# Fitting a nanobody to the helices of a KEOPS subunit

A helical surface that mixes nonpolar side chains with charged ones poses a chemical problem: a binder must cover the greasy patches without cutting charges off from both water and partners. Here that surface belongs to a KEOPS complex subunit from a Candidatus Bathyarchaeota archaeon, and the binder is a nanobody. All structures and binding outcomes below are predicted by computation, not measured.

Target sequence: MWSGGWRSLKKAEVEVKFVFSSRRKAETVYAALKPEVYAARSFKSKVQIRLEGRTLTMSFRAPTLSSLRASINSFCRWVSQLQEVLELAESGGR

Starting nanobody: EVQLVESGGGLVQAGGSLRLSCVASGINARPLLMAWYRQPPGNERDWVATILRENTRYADSVKGRFTVSRDNAKNTLYLQMNSLEPEDTATYYCWDILRDIWGQGTLVTVSS

Predicted complex (target, then binder):
């Protein structure tokens, strides 16, 4: 009886969460990302970051799945590189 | 006791080039994660670029014109600025993100 409607997707949105081993690491990654996120403005794509304790939340919004994936991959790769440097800085103090 | 000192700023005509230096001095200075910012007269600091080891990321406004490099033996970070425009007029600062230390800045003025 009710055949259901079809809905057009307007935009794609994803949240990704990173949990760090310490608050200090999370704060450092946040500080390194914040200016890039603020400067990375686009009519088509948007990224926001939020820090709560040891958890960094990244919110991605883009008009297509392709641009969404590209944005996620770019920032997640950057976060991984930042975390690697933080591990080296902690262990390489000698 | 680590200090950052920027240099290389000056007056240049539009279309010209400048290379800025940021020297890290002090015991065990080792700038792994660094950034360049700029503050146009009367405005807030704007992000220019970040370098993490050999990987760099740039603000859209400077991509293709500015290049960051470093000389680890001298603990020096460079910003090569080409095709300068009047909008690039600002005091340029380097930032050691891990230590949260800023330099005092070097002024770049781009005239028409």
């Amino acid at each position: 009886m009710w055949s259901g409607g079809w809905r057009s997707l307007k935009k794609a949105e994803v949240e990704v969460k990173f949990v760090f081993s310490s608050r200090r690491k999370a704060e450092t990654v946040y500080a390194a990302l914040k200016p890039e996120v603020y400067a990375a403005r686009s009519f088509k794509s948007k990224v926001q970051i939020r820090l709560e304790g040891r958890t960094l939340t990244m919110s991605f919004r883009a008009p297509t799945l392709s641009s969404l994936r590209a944005s996620i991959n770019s920032f997640c790769r950057w976060v991984s590189q930042l975390q690697e440097v933080l591990e080296l800085a902690e262990s390489g103090g000698r | 006791e680590v200090q950052l000192v920027e240099s290389g700023g000056g007056l240049v005509q539009a279309g010209g080039s400048l290379r800025l230096s940021c020297v890290a001095s002090g015991i065990n200075a080792r700038p792994l994660l660094m950034a360049w910012y700029r503050q146009p007269p009367g405005n807030e600091r704007d992000w220019v670029a970040t370098i993490l080891r050999e990987n760099t990321r740039y603000a859209d406004s400077v991509k293709g014109r500015f290049t960051v490099s470093r000389d680890n033996a001298k603990n020096t970070l460079y910003l090569q600025m080409n095709s300068l425009e009047p909008e690039d007029t600002a005091t340029y600062y380097c930032w050691d993100i891990l230590r949260d230390i800023w330099g005092q800045g070097t002024l770049v003025t781009v005239s028409s």

Each mutant makes one substitution in the template, meaning the best design so far, and is compared with it. Residues are numbered sequentially along each chain, not by an antibody scheme. CDR1, CDR2 and CDR3 are the nanobody's variable loops.

## p.Asn55Gly

Q: Asn55 in CDR2 only grazes the target's Trp78 and Gln81. What happens when glycine replaces it?

A: The prediction is essentially unchanged, and the template stays. Gly55 makes no lasting target contact, while the binder's Leu32 shifts from target Val85 to Ala89. The asparagine side chain appears dispensable.

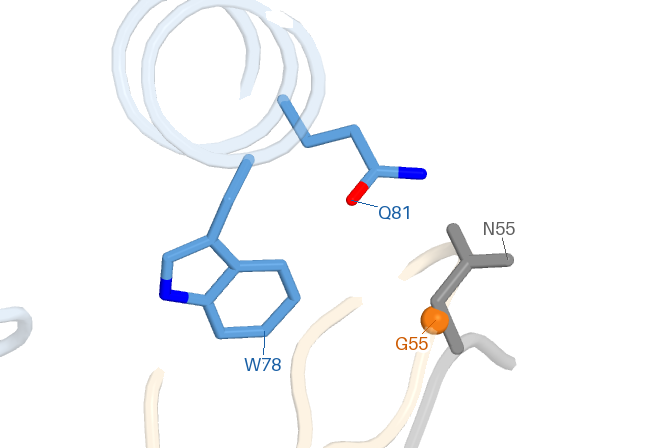
The p.Asn55Gly site with target Trp78 and Gln81, showing the old side chain in gray, the new residue in orange and target residues in blue. Only one of the repeated predictions is pictured each time, with dashes for its possible hydrogen bonds; the text counts only contacts that most of the models share.

## p.Leu33Trp

Q: Leu33 in CDR1 rests against the target's Leu82. How does tryptophan fare here?

A: It comes out far behind in the prediction and is dropped. No reliable binding arrangement emerges, so there are no new contacts to read. The bulky indole ring may not fit where leucine does.

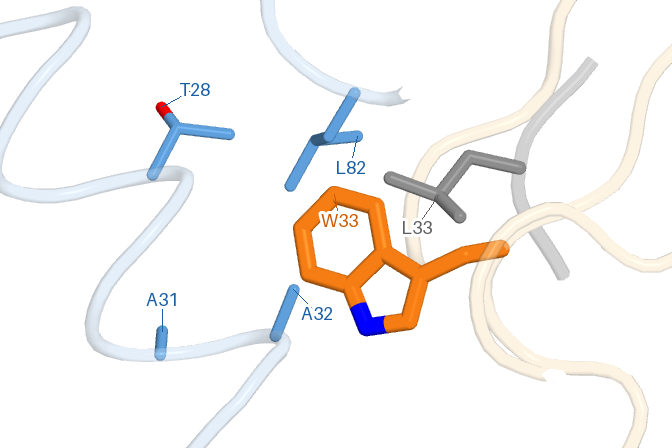
The p.Leu33Trp site with target Thr28, Ala31, Ala32 and Leu82.

## p.Asn55Thr

Q: What if CDR2's Asn55, at the fringe of target Trp78 and Gln81, becomes threonine?

A: The mutant is about level with the template, which is retained. Thr55 lies against Trp78, perhaps through its methyl group, but the contact brings no clear predicted advantage.

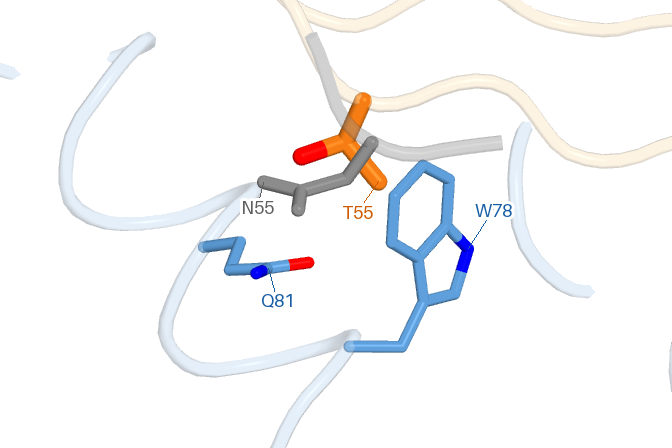
The p.Asn55Thr substitution beside target Trp78 and Gln81.

## p.Leu32Ile

Q: Leu32 in CDR1 touches the target's Val85. What does its isomer, isoleucine, do?

A: The predicted effect is neutral, so leucine stays. Ile32 also meets Val85, suggesting that this nonpolar contact tolerates either branching pattern.

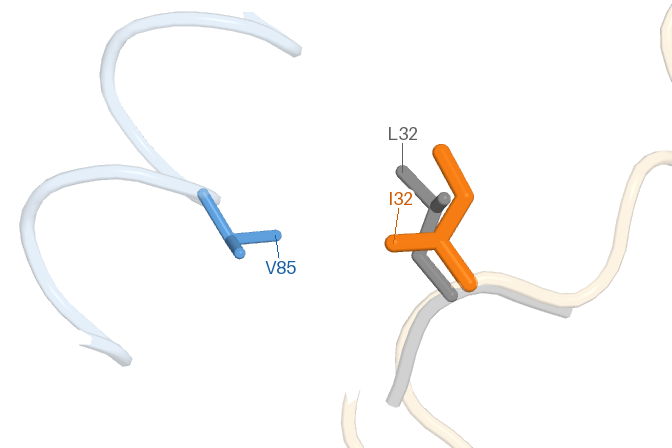
The p.Leu32Ile substitution beside target Val85.

## p.Leu52Gly

Q: Leu52 in CDR2 nestles among the target's Trp78, Gln81, Leu82 and Val85. What follows a change to glycine?

A: The predicted effect is strongly negative, and the template stands. The nanobody can no longer be placed with confidence. Glycine has no side-chain carbon at all and loosens the backbone, so it may leave this patch bare or unsettle the loop.

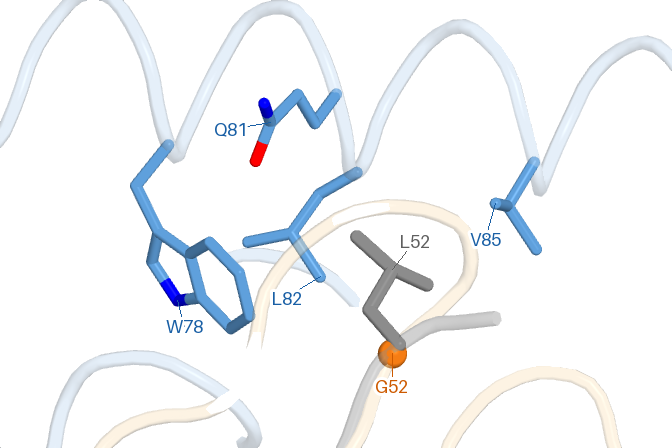
The p.Leu52Gly mutant overlaid on the template's pose, with target Trp78, Gln81, Leu82 and Val85.

## p.Asn55Ser

Q: Serine is small and polar. How does it compare with CDR2's Asn55, which brushes target Trp78 and Gln81?

A: The two come out about even, and asparagine remains. Ser55 hydrogen-bonds to Gln81, while the binder's Trp95 loses touch with target Ala31. These changes may offset each other, or both may be minor.

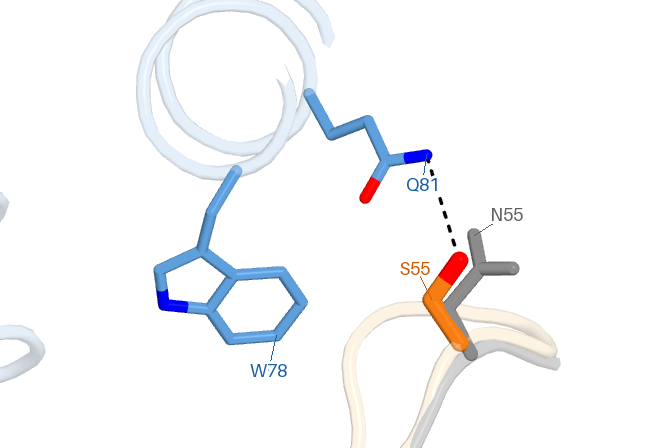
The p.Asn55Ser site with target Trp78 and Gln81.

## p.Arg57Asn

Q: Arg57 in CDR2 lies against target Glu36 and Trp78, forming a salt bridge with Glu36 and a hydrogen bond with Ser74. What is the effect of asparagine?

A: This mutant falls far behind in the prediction and is set aside. It yields no trustworthy model of the complex. Asparagine is short and neutral, so the likely cause is the loss of a positive charge that reaches Glu36.

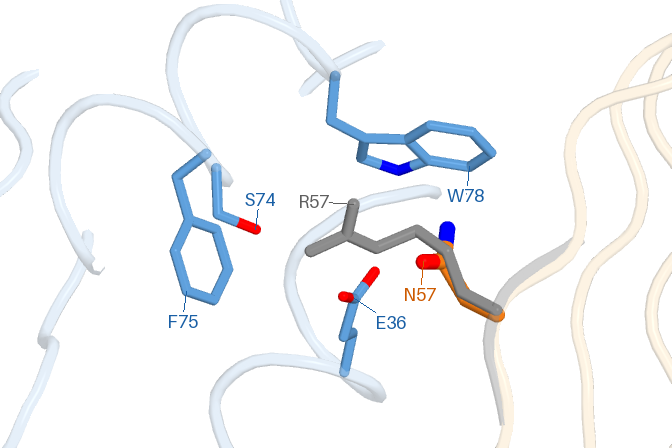
The p.Arg57Asn mutant overlaid on the template's pose, with target Glu36, Ser74, Phe75 and Trp78.

## p.Arg57His

Q: What if the same Arg57, partner to target Glu36, Ser74 and Trp78, becomes histidine?

A: The predicted effect is again large and negative, so arginine stays. The binding position becomes uncertain. Histidine is shorter and mostly uncharged at neutral pH, which probably makes it a poor partner for Glu36.

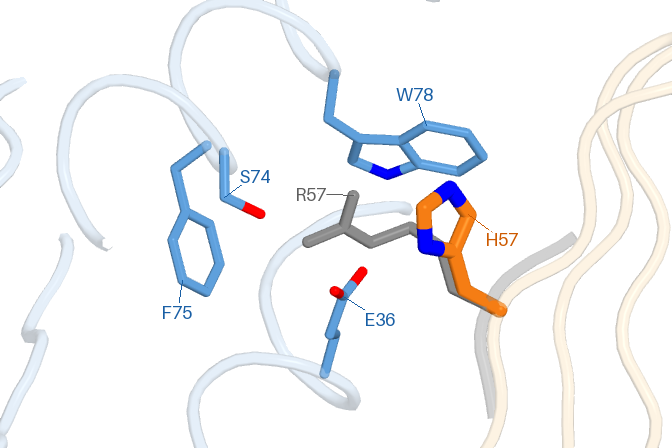
The p.Arg57His mutant overlaid on the template's pose, with target Glu36, Ser74, Phe75 and Trp78.

## p.Asn55Gln

Q: CDR2's Asn55 makes only glancing contact with target Trp78 and Gln81. How does the longer amide of glutamine do?

A: It roughly ties in the prediction and is not kept. Gln55 hydrogen-bonds to target Gln81, while the binder's Arg57 loses its bond to target Ser74. With glycine, threonine and serine also neutral, position 55 looks permissive.

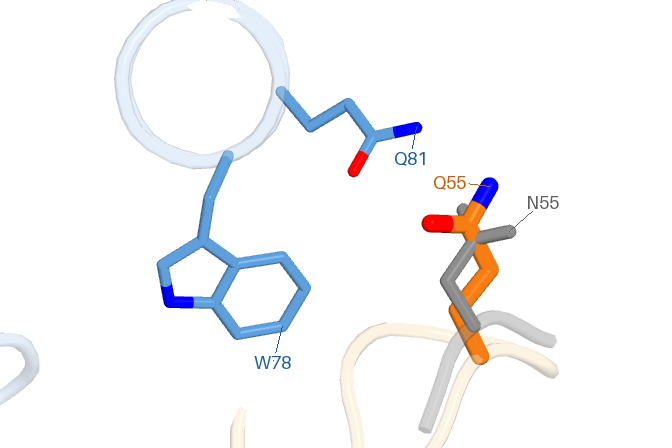
The p.Asn55Gln substitution beside target Trp78 and Gln81.

## p.Arg53Gly

Q: Arg53 in CDR2 forms a salt bridge with the target's Glu84 and leans on Val85. Where does a glycine mutant land?

A: Far behind the template in the prediction, so it goes no further. No dependable complex is modelled. Glycine removes both the charge and the nonpolar stem and adds flexibility, and any of these could account for the result.

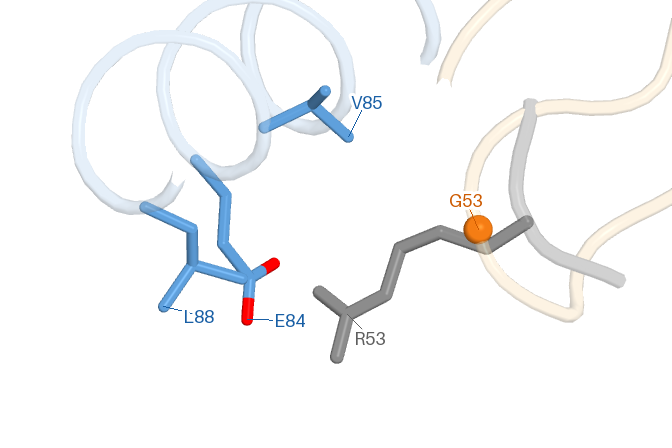
The p.Arg53Gly site with target Glu84, Val85 and Leu88.

## p.Thr50Asp

Q: Thr50 in CDR2 sits against the target's Trp78. What does aspartate do there?

A: Its predicted effect is strongly negative, and threonine is retained. The model offers no convincing placement on the target. A carboxylate is probably costly to bury beside Trp78, and the target's nearby Glu36 may repel it.

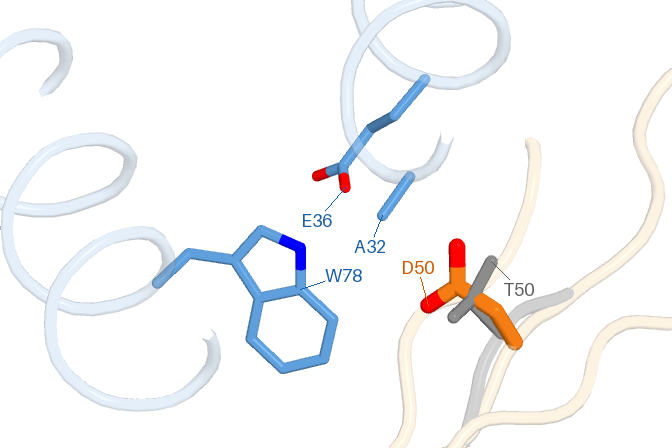
The p.Thr50Asp mutant overlaid on the template's pose, with target Ala32, Glu36 and Trp78.

## p.Ile97Leu

Q: Ile97 in CDR3 contacts the target's Ala32. What happens when it becomes leucine?

A: The mutant comes out ahead in the prediction and becomes the template. Leu97 touches target Ala31 as well as Ala32, and the backbones of binder Leu97 and Leu98 gain hydrogen bonds to target Arg24. Elsewhere, the binder's Tyr37 and Thr50 lose contact with target Pro35 and Trp78, respectively, and Arg57 loses its bond to Ser74. Moving the side chain's branch away from the backbone may let CDR3 settle against the helix, outweighing those losses.

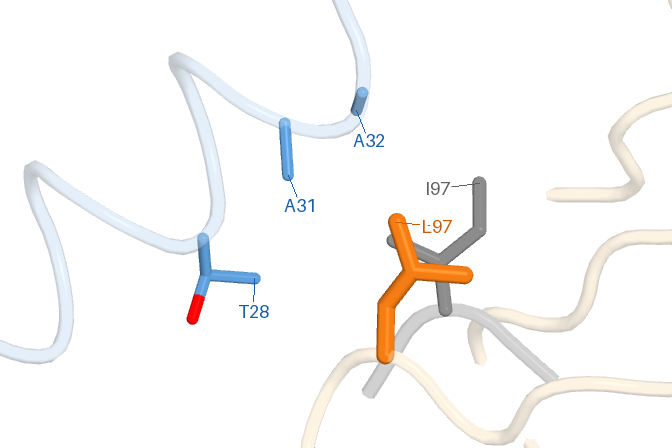
The p.Ile97Leu site with target Thr28, Ala31 and Ala32.

## p.Leu98Ile

Q: Leu98 in CDR3 now meets target Leu86 and bonds to Arg24 through its backbone. How does isoleucine compare?

A: The predicted effect is positive, and Ile98 joins Leu97 in the template. It keeps those contacts and also reaches target Ala89. Its shape may suit this nonpolar stretch of helix better.

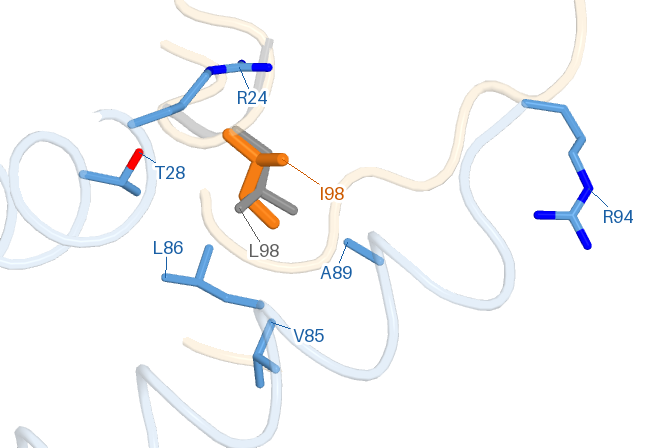
The p.Leu98Ile site with target Arg24, Thr28, Val85, Leu86, Ala89 and Arg94.

## p.Arg30His

Q: Arg30 in CDR1 has no persistent contact with the target. Does histidine change the outcome?

A: The prediction hardly moves, and the template keeps arginine. His30 finds no regular partner either, which probably explains the tie.

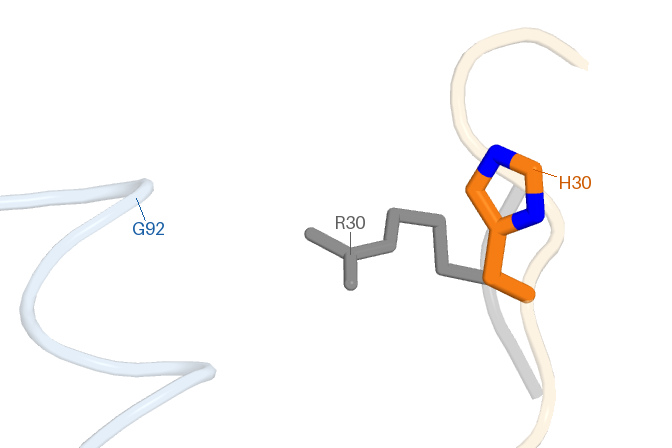
The p.Arg30His site with target Gly92.

## p.Arg57Lys

Q: In the current template, CDR2's Arg57 still rests on target Glu36 and Trp78 and pairs its charge with Glu36. How does lysine fare?

A: It comes out about level, leaving the template as it is. Lys57 preserves both the packing and the salt bridge. Set beside asparagine and histidine, this suggests that the position needs a long, positively charged side chain rather than arginine specifically.

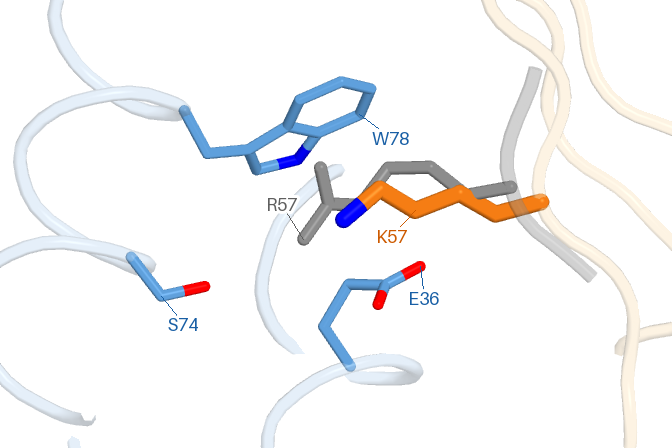
The p.Arg57Lys site with target Glu36, Ser74 and Trp78.

## p.Leu52Ala

Q: CDR2's Leu52 contacts target Trp78, Gln81, Leu82 and Val85. What is the effect of alanine?

A: Alanine comes out ahead in the prediction and is carried forward. Ala52 touches only Trp78, but the binder's Leu32 gains target Leu88 and Ala89, and its Thr50 regains Trp78. The binder's Trp95 and Leu97 both lose target Ala31. A methyl group may let the nanobody reseat itself while keeping some packing and backbone restraint that glycine lacks. Glycine was tested in an earlier template, however, so that comparison is imperfect.

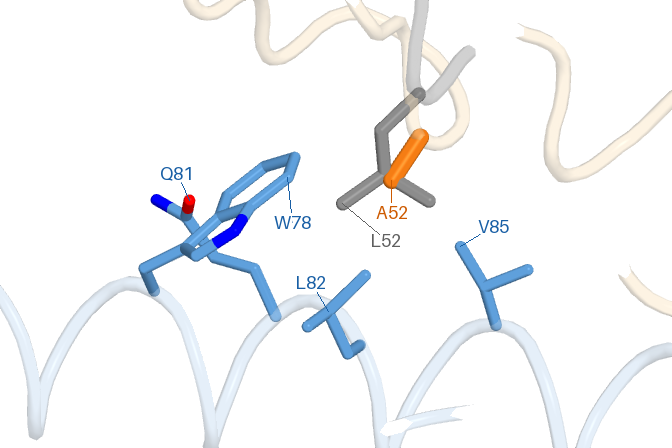
The p.Leu52Ala site with target Trp78, Gln81, Leu82 and Val85.

## The design with p.Leu52Ala, p.Ile97Leu and p.Leu98Ile

The best design overall combines these three substitutions and comes out far ahead of the start in the prediction, with a confidently modelled interface.

Final nanobody: EVQLVESGGGLVQAGGSLRLSCVASGINARPLLMAWYRQPPGNERDWVATIARENTRYADSVKGRFTVSRDNAKNTLYLQMNSLEPEDTATYYCWDLIRDIWGQGTLVTVSS

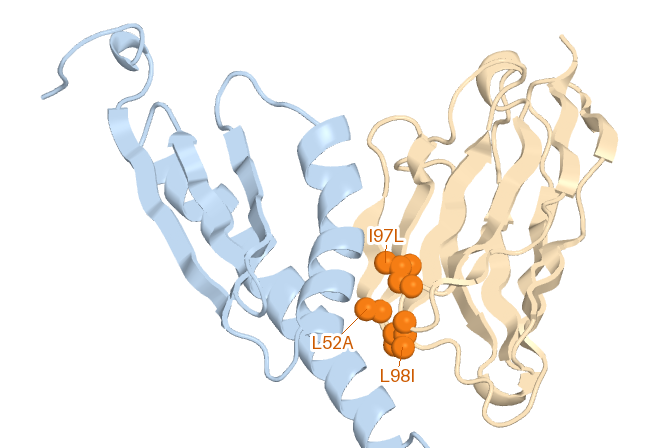
The whole final complex, with the target pale blue, the binder pale orange and the side chains changed by p.Leu52Ala, p.Ile97Leu and p.Leu98Ile as orange spheres.

## What this target wants from a binder

The predictions favor nonpolar packing flanked by salt bridges. In CDR2, they favor arginine or lysine at position 57 to reach target Glu36, and arginine at 53 to pair with target Glu84. Against the target's Trp78, small uncharged residues do well: threonine at binder position 50 and alanine at 52.

The other loops supply aliphatic side chains whose shape can matter. In the final model, CDR1's Leu33 meets target Leu82, and its Leu32 covers target Leu88 and Ala89. CDR3 does best with Leu97 against target Ala32 and Ile98 against target Leu86, with the Ile98 backbone bonded to target Arg24. The framework's Trp47 adds contact with target Pro35 and Glu36, though no mutant tests it. Binder positions 30 and 55 tolerate the replacements tried.

The predictions argue against tryptophan's bulk at binder position 33, aspartate's charge at 50, glycine at 52 or 53, and shorter, largely uncharged side chains at 57.